Mutations in a minibinder designed against the Hymenobacter SMI1/KNR4 family protein SUKH-1

Target sequence: MIPSNNSLAASIMELRQFWQRQAIACPPADLAYVRQVAATNSVVLPPDFELLYSTVSGPPQLYPNYMDENGFSLLPVEALRTENKAVLVRTSHSAIQGQAAITEFVDYLHRSWVYGFIADADGSGYRIGIMPTKQVFKVLTTSLAEFLAWYVADADVLYDYEEPV

Starting binder, 78 residues: MKKKEKKEAQKELEKYIEEAEELIEKVSEKDPDFDAIEIDKSFKELIDYLKYLAKKVSAEKAIKLVKRFIKRYKKLLE

In silico complex, binder last:
Amino acid sequence: MIPSNNSLAASIMELRQFWQRQAIACPPADLAYVRQVAATNSVVLPPDFELLYSTVSGPPQLYPNYMDENGFSLLPVEALRTENKAVLVRTSHSAIQGQAAITEFVDYLHRSWVYGFIADADGSGYRIGIMPTKQVFKVLTTSLAEFLAWYVADADVLYDYEEPV
Amino acid sequence: MKKKEKKEAQKELEKYIEEAEELIEKVSEKDPDFDAIEIDKSFKELIDYLKYLAKKVSAEKAIKLVKRFIKRYKKLLE
């Protein structure tokens, strides 16, 4: 659950500070440029992700060859691709097999697994999940602010990708 | 004191790196879609980063990451 004082802007600033302490450059990008690249690549980029990428455009030092100290590599906006995949979309309460339009945006430990999002049909909401295989999307949160806080804290929830027994 | 702890942590990291190297070879033999040349190149970059991380941040952090790598790739052999 997201406390009212964990705004997306605050979580993005914590992410910038996290990278800055590691001497990882994280320049901003023009919002118009972010939107143009997403449109060119047919990526539906929810407003929260537009704010992320316009504030930190994806450190050029990380993807695809390097990672930050927690093992993550944020894909730059130019590398985002939305692909329709036949996946099992799993939550704590459901598992639904079907086609989903998934955008991968965080790589972990040189392609050991990825994190992605599924944008809602109206383009404003989304689900963020871990993909331990190409056939499974386990929903972790519907809040980019919460996901980024976990990212910086190296929270255990990011690594709980195994299926329930 | 600190010298002894740092040497011990560095030796432990090297042990896990060797385990990870052996594991990658085993996974590449089992999975015909596994590109051993690309993974070997990517793994060398990971190793360089883990050594950098151990020096600049902590050997404990680097050990944590390589253990996650090992856990993932052991699952692939089952």

The site on the target consists mostly of loops, including Asn65 to Gly71, Leu109 to Arg111, and those carrying Pro132 and Asp154. Beside them lie the strand residues Tyr108, Ser112 and Trp113 and the helical Tyr159. The starting binder meets this surface with its second and third helices. All structures are computed, and each effect is judged from the predicted interface, with nothing measured in a laboratory. Each mutant is built on the running best and compared with it.

Mutant 1. Y49W and L53R in helix 2, together with F69R in helix 3, are predicted to be deleterious. Binder Tyr49 hydrogen-bonds to the target backbone at Met67, Asp68 and Glu69, whereas tryptophan only rests against these residues. Arg53 adds a salt bridge to target Glu69, and binder Arg69 hydrogen-bonds to the backbone of target Leu109, which the phenylalanine hardly reaches. The new polar contacts may not repay the lost ones, but no single mutation can be blamed.

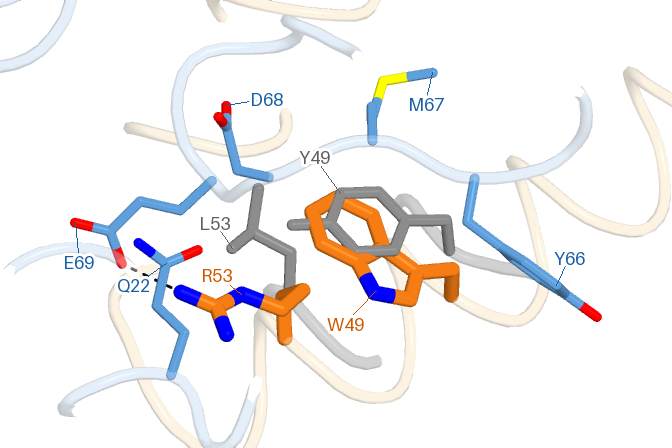
Y49W and L53R beside target Tyr66 to Glu69, with old side chains in gray, new ones in orange and target residues in blue. Each close-up shows one of several predicted models, with close polar atoms joined by dashes; the discussion ignores those that don't recur across predictions.

Mutant 2. With V57N in helix 2 and R68V and F69M in helix 3, the modelled interface deteriorates. Binder Arg68 hydrogen-bonds to target Tyr108 and Tyr159, lies against both rings and forms a salt bridge with Asp154. Valine touches those tyrosines, Leu109 and Trp113, but makes none of the polar interactions. Asn57 gains a hydrogen bond to target Glu69, and binder Met69 only grazes Leu109. Removing the arginine is a plausible cause, although this mutant does not isolate it.

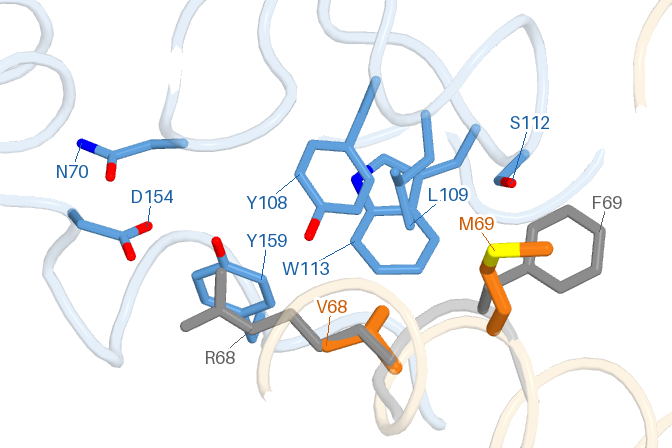
R68V and F69M near target Tyr108, Leu109, Asp154 and Tyr159.

Mutant 3. R72S, in helix 3, gives a predicted loss. Binder Arg72 hydrogen-bonds to the target backbone at Ser112 and Pro132 and lies along Trp113 and Pro132. Serine keeps the Ser112 bond and the Trp113 contact but no longer reaches Pro132, suggesting that this position needs a larger side chain.

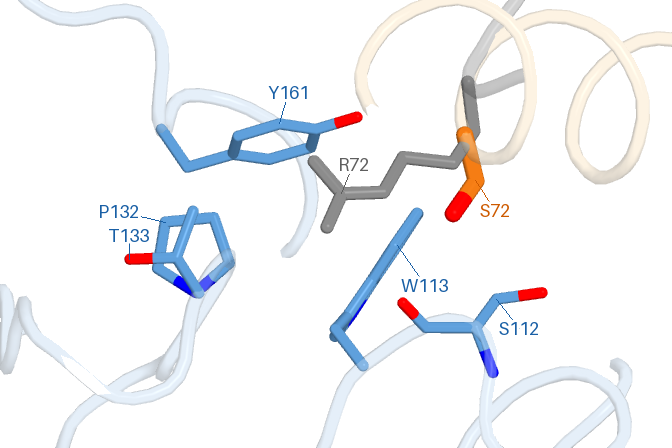
R72S near target Ser112, Trp113 and Pro132.

Mutant 4. F69L, in helix 3, is predicted to be beneficial. The phenylalanine merely brushes target Leu109 and Ser112, while leucine settles against Leu109. Binder Leu46 now meets Leu109 too, although Glu45 loses contact with target Asn65. The smaller, branched side chain probably lets a hydrophobic cluster close around Leu109. This mutant becomes the running best.

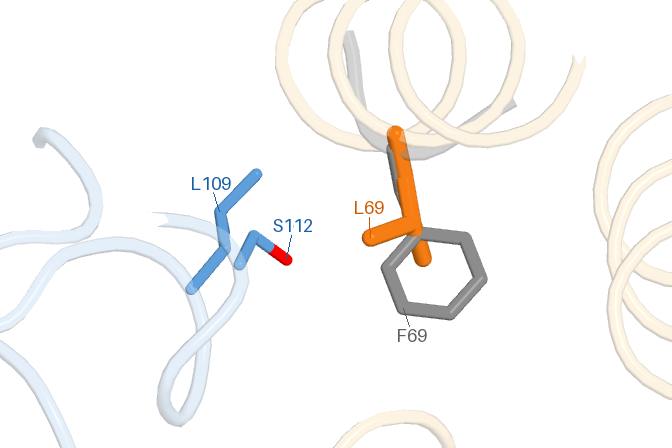
F69L beside target Leu109 and Ser112.

Mutant 5. Combining R68S, R72Q and K75Q in helix 3 makes the binder less likely to bind, by the model. Binder Ser68 holds on to target Tyr108 but gives up Tyr159 and Asp154. Gln72 engages Ser112 without the arginine's contacts to Trp113 and Pro132, and neither lysine nor glutamine at position 75 has a lasting partner. The binder also shifts on the target, and Leu46 parts from target Leu109. Shortening both arginines probably accounts for the loss, in unknown shares.

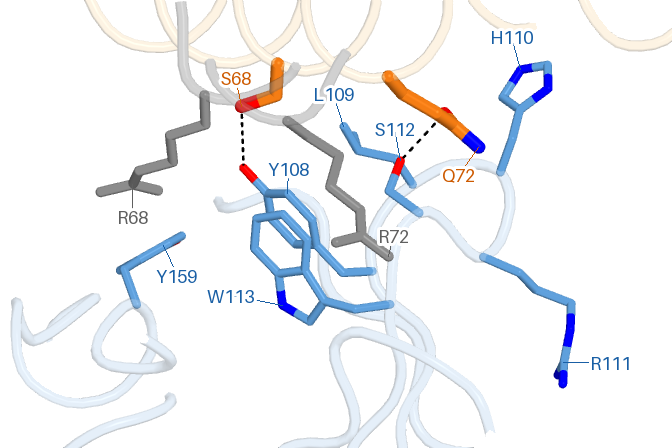
R68S and R72Q near target Tyr108, Ser112, Trp113 and Tyr159.

Mutant 6. For L65E, in helix 3, the prediction is a loss. Binder Leu65 sits against target Asn70 and Leu109. Glutamate keeps the Leu109 contact and hydrogen-bonds to Tyr108, but brings a negative charge close to target Asp154. Binder Leu46 also loses its contacts with Met67 and His110, and Arg68 no longer lies against Tyr108. Charge repulsion at a partly hydrophobic spot is the likely explanation.

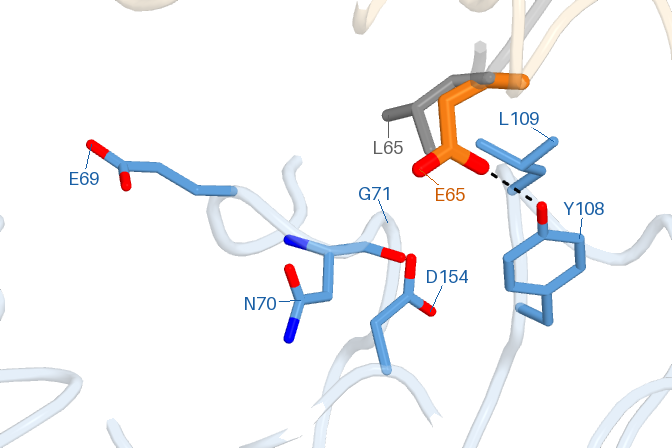
L65E among target Asn70, Tyr108, Leu109 and Asp154.

Mutant 7. R68Q is predicted to be strongly deleterious. Glutamine still touches target Tyr108 and Tyr159, but the hydrogen bonds to them and the salt bridge to Asp154 disappear. A new salt bridge from binder Lys61 to target Glu69 does not compensate. Made alone, this mutation points to the arginine's charge and hydrogen bonding as its important features.

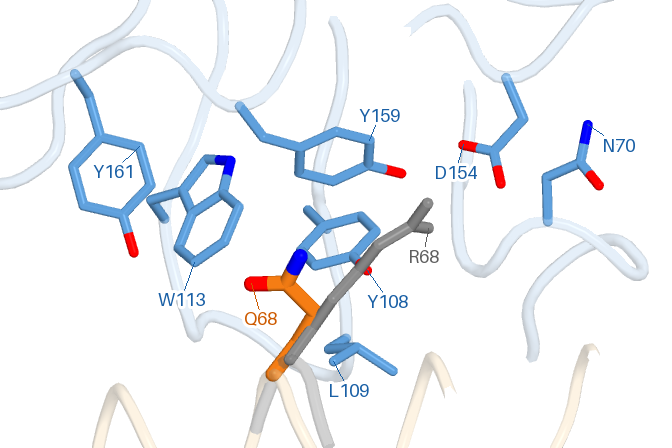
R68Q near target Tyr108, Asp154 and Tyr159.

Mutant 8. R72T produces a large predicted loss. The model cannot place this mutant on the target with confidence, so its contacts cannot be read. Threonine, like serine, is presumably too short to replace the arginine's reach to target Pro132. Its branched side chain also suits helices poorly, but why it fares so badly remains uncertain.

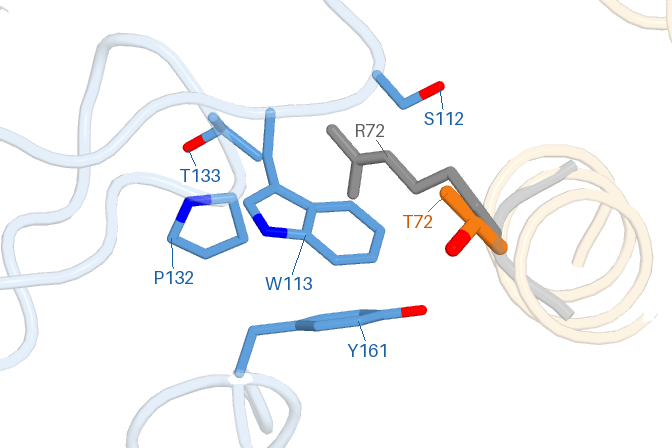
R72T, laid onto the earlier design's pose, near target Ser112, Trp113 and Pro132.

Mutant 9. With R68Y, the modelled interface deteriorates sharply. The tyrosine nestles among target Tyr108, Trp113, Tyr159 and Tyr161, yet reproduces neither the arginine's hydrogen bonds nor its salt bridge to Asp154. Binder Arg72 also stops resting against target Pro132. Broader aromatic contact appears to be no substitute for the polar network at position 68.

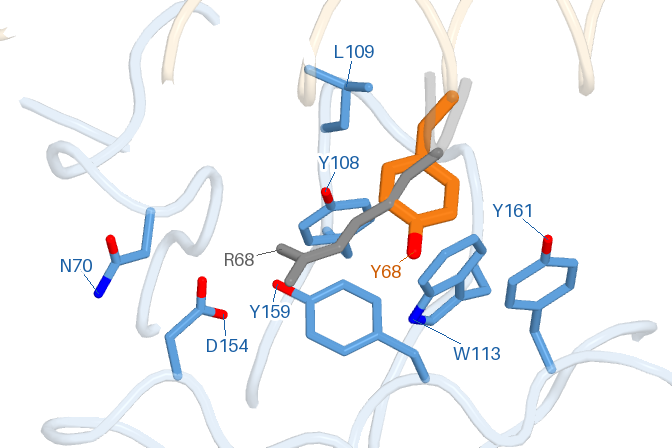
R68Y among target Tyr108, Trp113, Asp154, Tyr159 and Tyr161.

Mutant 10. L46Q, in helix 2, is less likely to bind, by the model. Binder Leu46 contacts target Met67, Leu109 and His110. Glutamine leaves Met67, stays against the other two and hydrogen-bonds to their backbone and to Ser112. These bonds may fail to offset the cost of stripping water from an amide and placing it in the hydrophobic cluster.

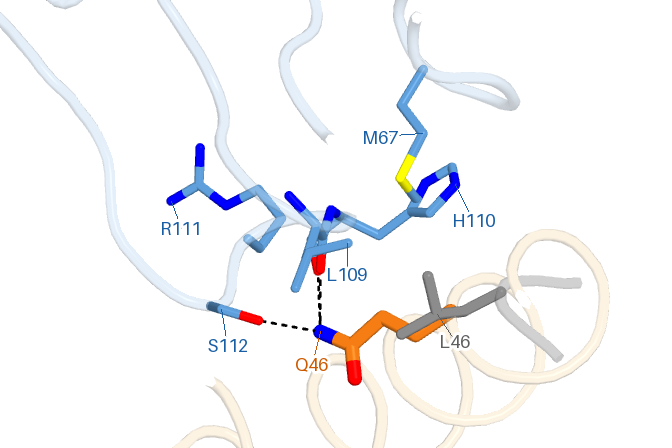
L46Q near target Met67, Leu109, His110 and Ser112.

Mutant 11. R72F yields a predicted gain. Phenylalanine gives up the arginine's hydrogen bonds to the target backbone, but covers Ser112, Trp113, Pro132 and Tyr161. Aromatic rings fit well against proline and other aromatic side chains. Given the losses with serine and threonine, position 72 seems to depend on filling this surface more than on charge. The mutant, carrying F69L and R72F, becomes the running best.

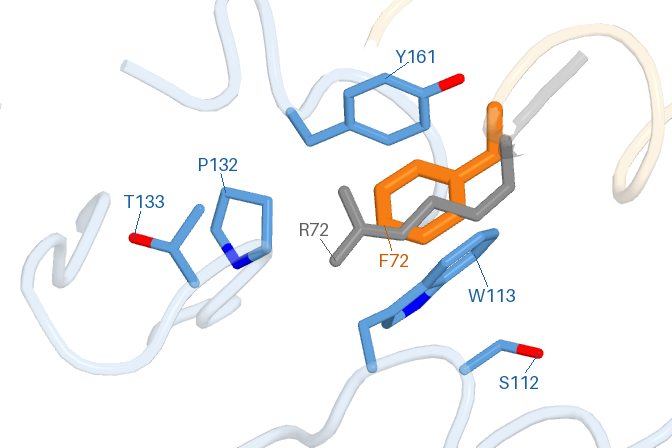
R72F against target Ser112, Trp113, Pro132 and Tyr161.

Mutant 12. K61R, in helix 3, is predicted to be neutral. Binder Lys61 touches target Glu69 and hydrogen-bonds to Asn70, whereas arginine forms a salt bridge with Glu69 and a hydrogen bond to its backbone. Elsewhere, binder Phe72 and Lys75 gain interactions with target Tyr161, while Ser42 loses a backbone hydrogen bond with His110. The exchanges seem to balance, and the mutation is not kept.

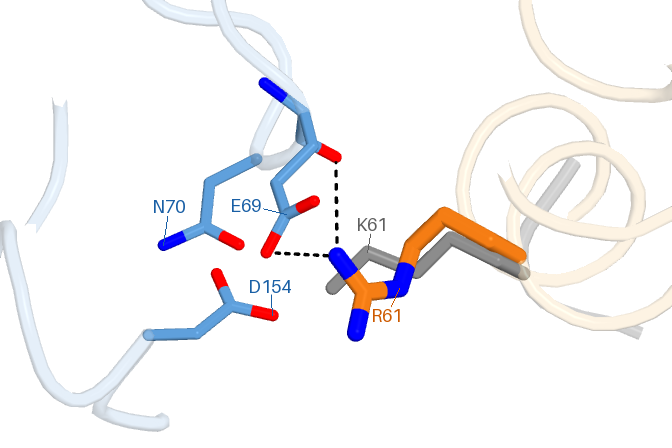
K61R beside target Glu69 and Asn70.

Mutant 13. E38N, in helix 2, leaves the modelled interface about as good as before. The salt bridge from binder Glu38 to target Arg111 is lost, and asparagine finds no stable partner. Binder Phe72 and Lys75 again gain interactions with target Tyr161. The bridge may contribute little, or those gains may mask its loss. The running best is unchanged.

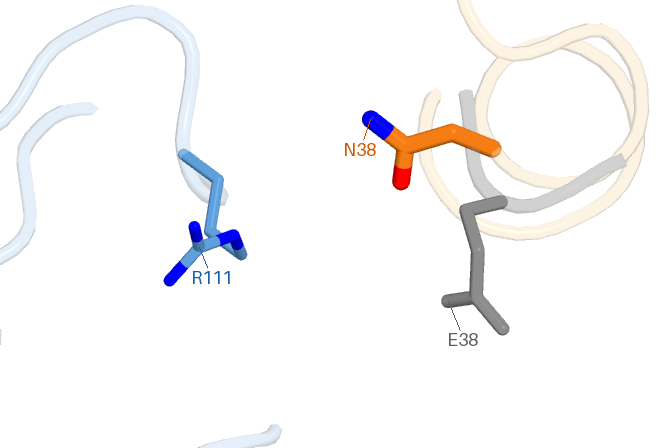
E38N near target Arg111.

Mutant 14. When Y49D in helix 2 is combined with K61R and K75F in helix 3, the modelled interface improves. Binder Tyr49 contacts target Tyr66 and Met67 and hydrogen-bonds to the Met67 backbone; aspartate instead touches and hydrogen-bonds to His110, while binder Leu50 now meets Met67. Arg61 engages target Glu69 as in mutant 12. Phe75 lies against target Tyr161 and Glu162, where lysine only skims Glu162, extending the nonpolar surface beside Phe72. Because K61R alone is neutral, the gain probably involves Y49D, K75F or both, but their effects are not separated. All three are carried into the running best.

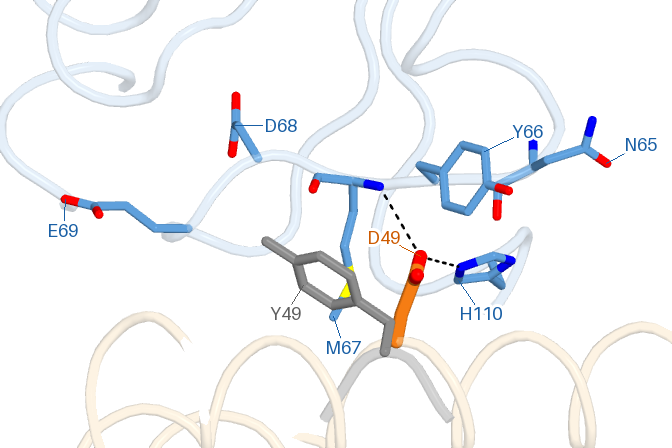
Y49D near target Tyr66, Met67 and His110.

Mutant 15. L65Y has a neutral predicted effect. Tyrosine preserves the leucine's contacts with target Asn70 and Leu109 and adds a hydrogen bond to the Glu69 backbone. Meanwhile, binder Arg61 loses its bond to that backbone, and Lys56 loses its bond to the backbone of target Gln22. Set beside L65E, this suggests that the position tolerates a larger uncharged residue better than an acid. Leu65 is retained.

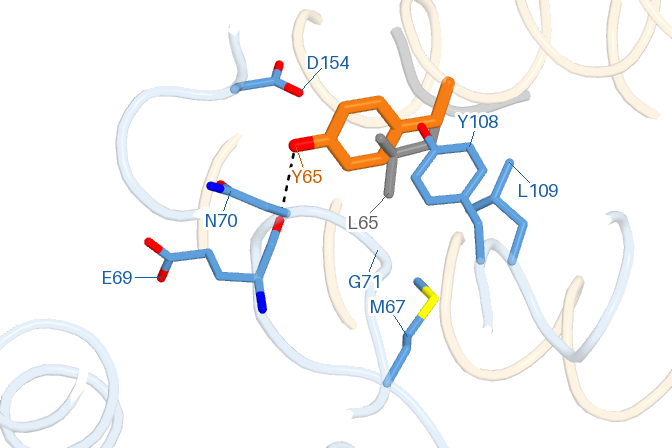
L65Y near target Glu69, Asn70 and Leu109.

The best design overall is mutant 14, which carries Y49D, K61R, F69L, R72F and K75F. Its interface is confidently modelled, and it is predicted to be far more likely to bind than the starting design.

Final binder sequence: MKKKEKKEAQKELEKYIEEAEELIEKVSEKDPDFDAIEIDKSFKELIDDLKYLAKKVSAERAIKLVKRLIKFYKFLLE

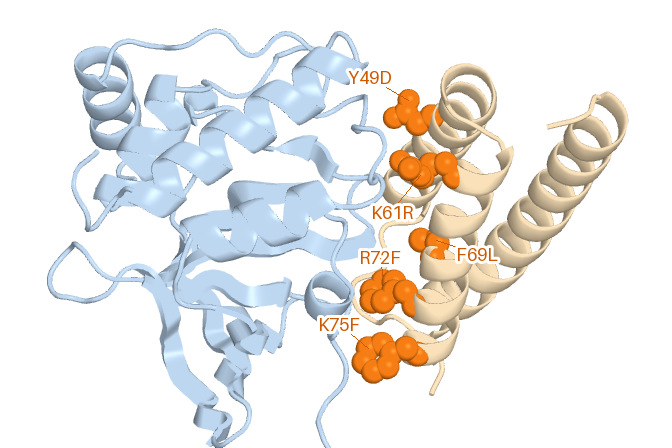
The final complex, with the target in pale blue, the binder in pale orange and side chains that differ from the start as orange spheres.

For this target, the predictions favor a polar anchor flanked by nonpolar contacts. The anchor is binder Arg68, which links target Tyr108, Tyr159 and Asp154 and outperforms both glutamine and tyrosine. On one side, leucines at binder positions 46, 65 and 69 gather around target Leu109, with tyrosine also acceptable at 65. On the other, position 72 does best with a large aromatic side chain across target Trp113, Pro132 and Tyr161. Phe75 beside it and Asp49 facing target His110 are supported only as part of a combination. Position 61 accepts lysine or arginine near target Glu69, and the salt bridge from position 38 appears dispensable. The predictions disfavor replacing Arg68, short side chains at 72, a polar amide at 46, and a negative charge at 65, close to target Asp154.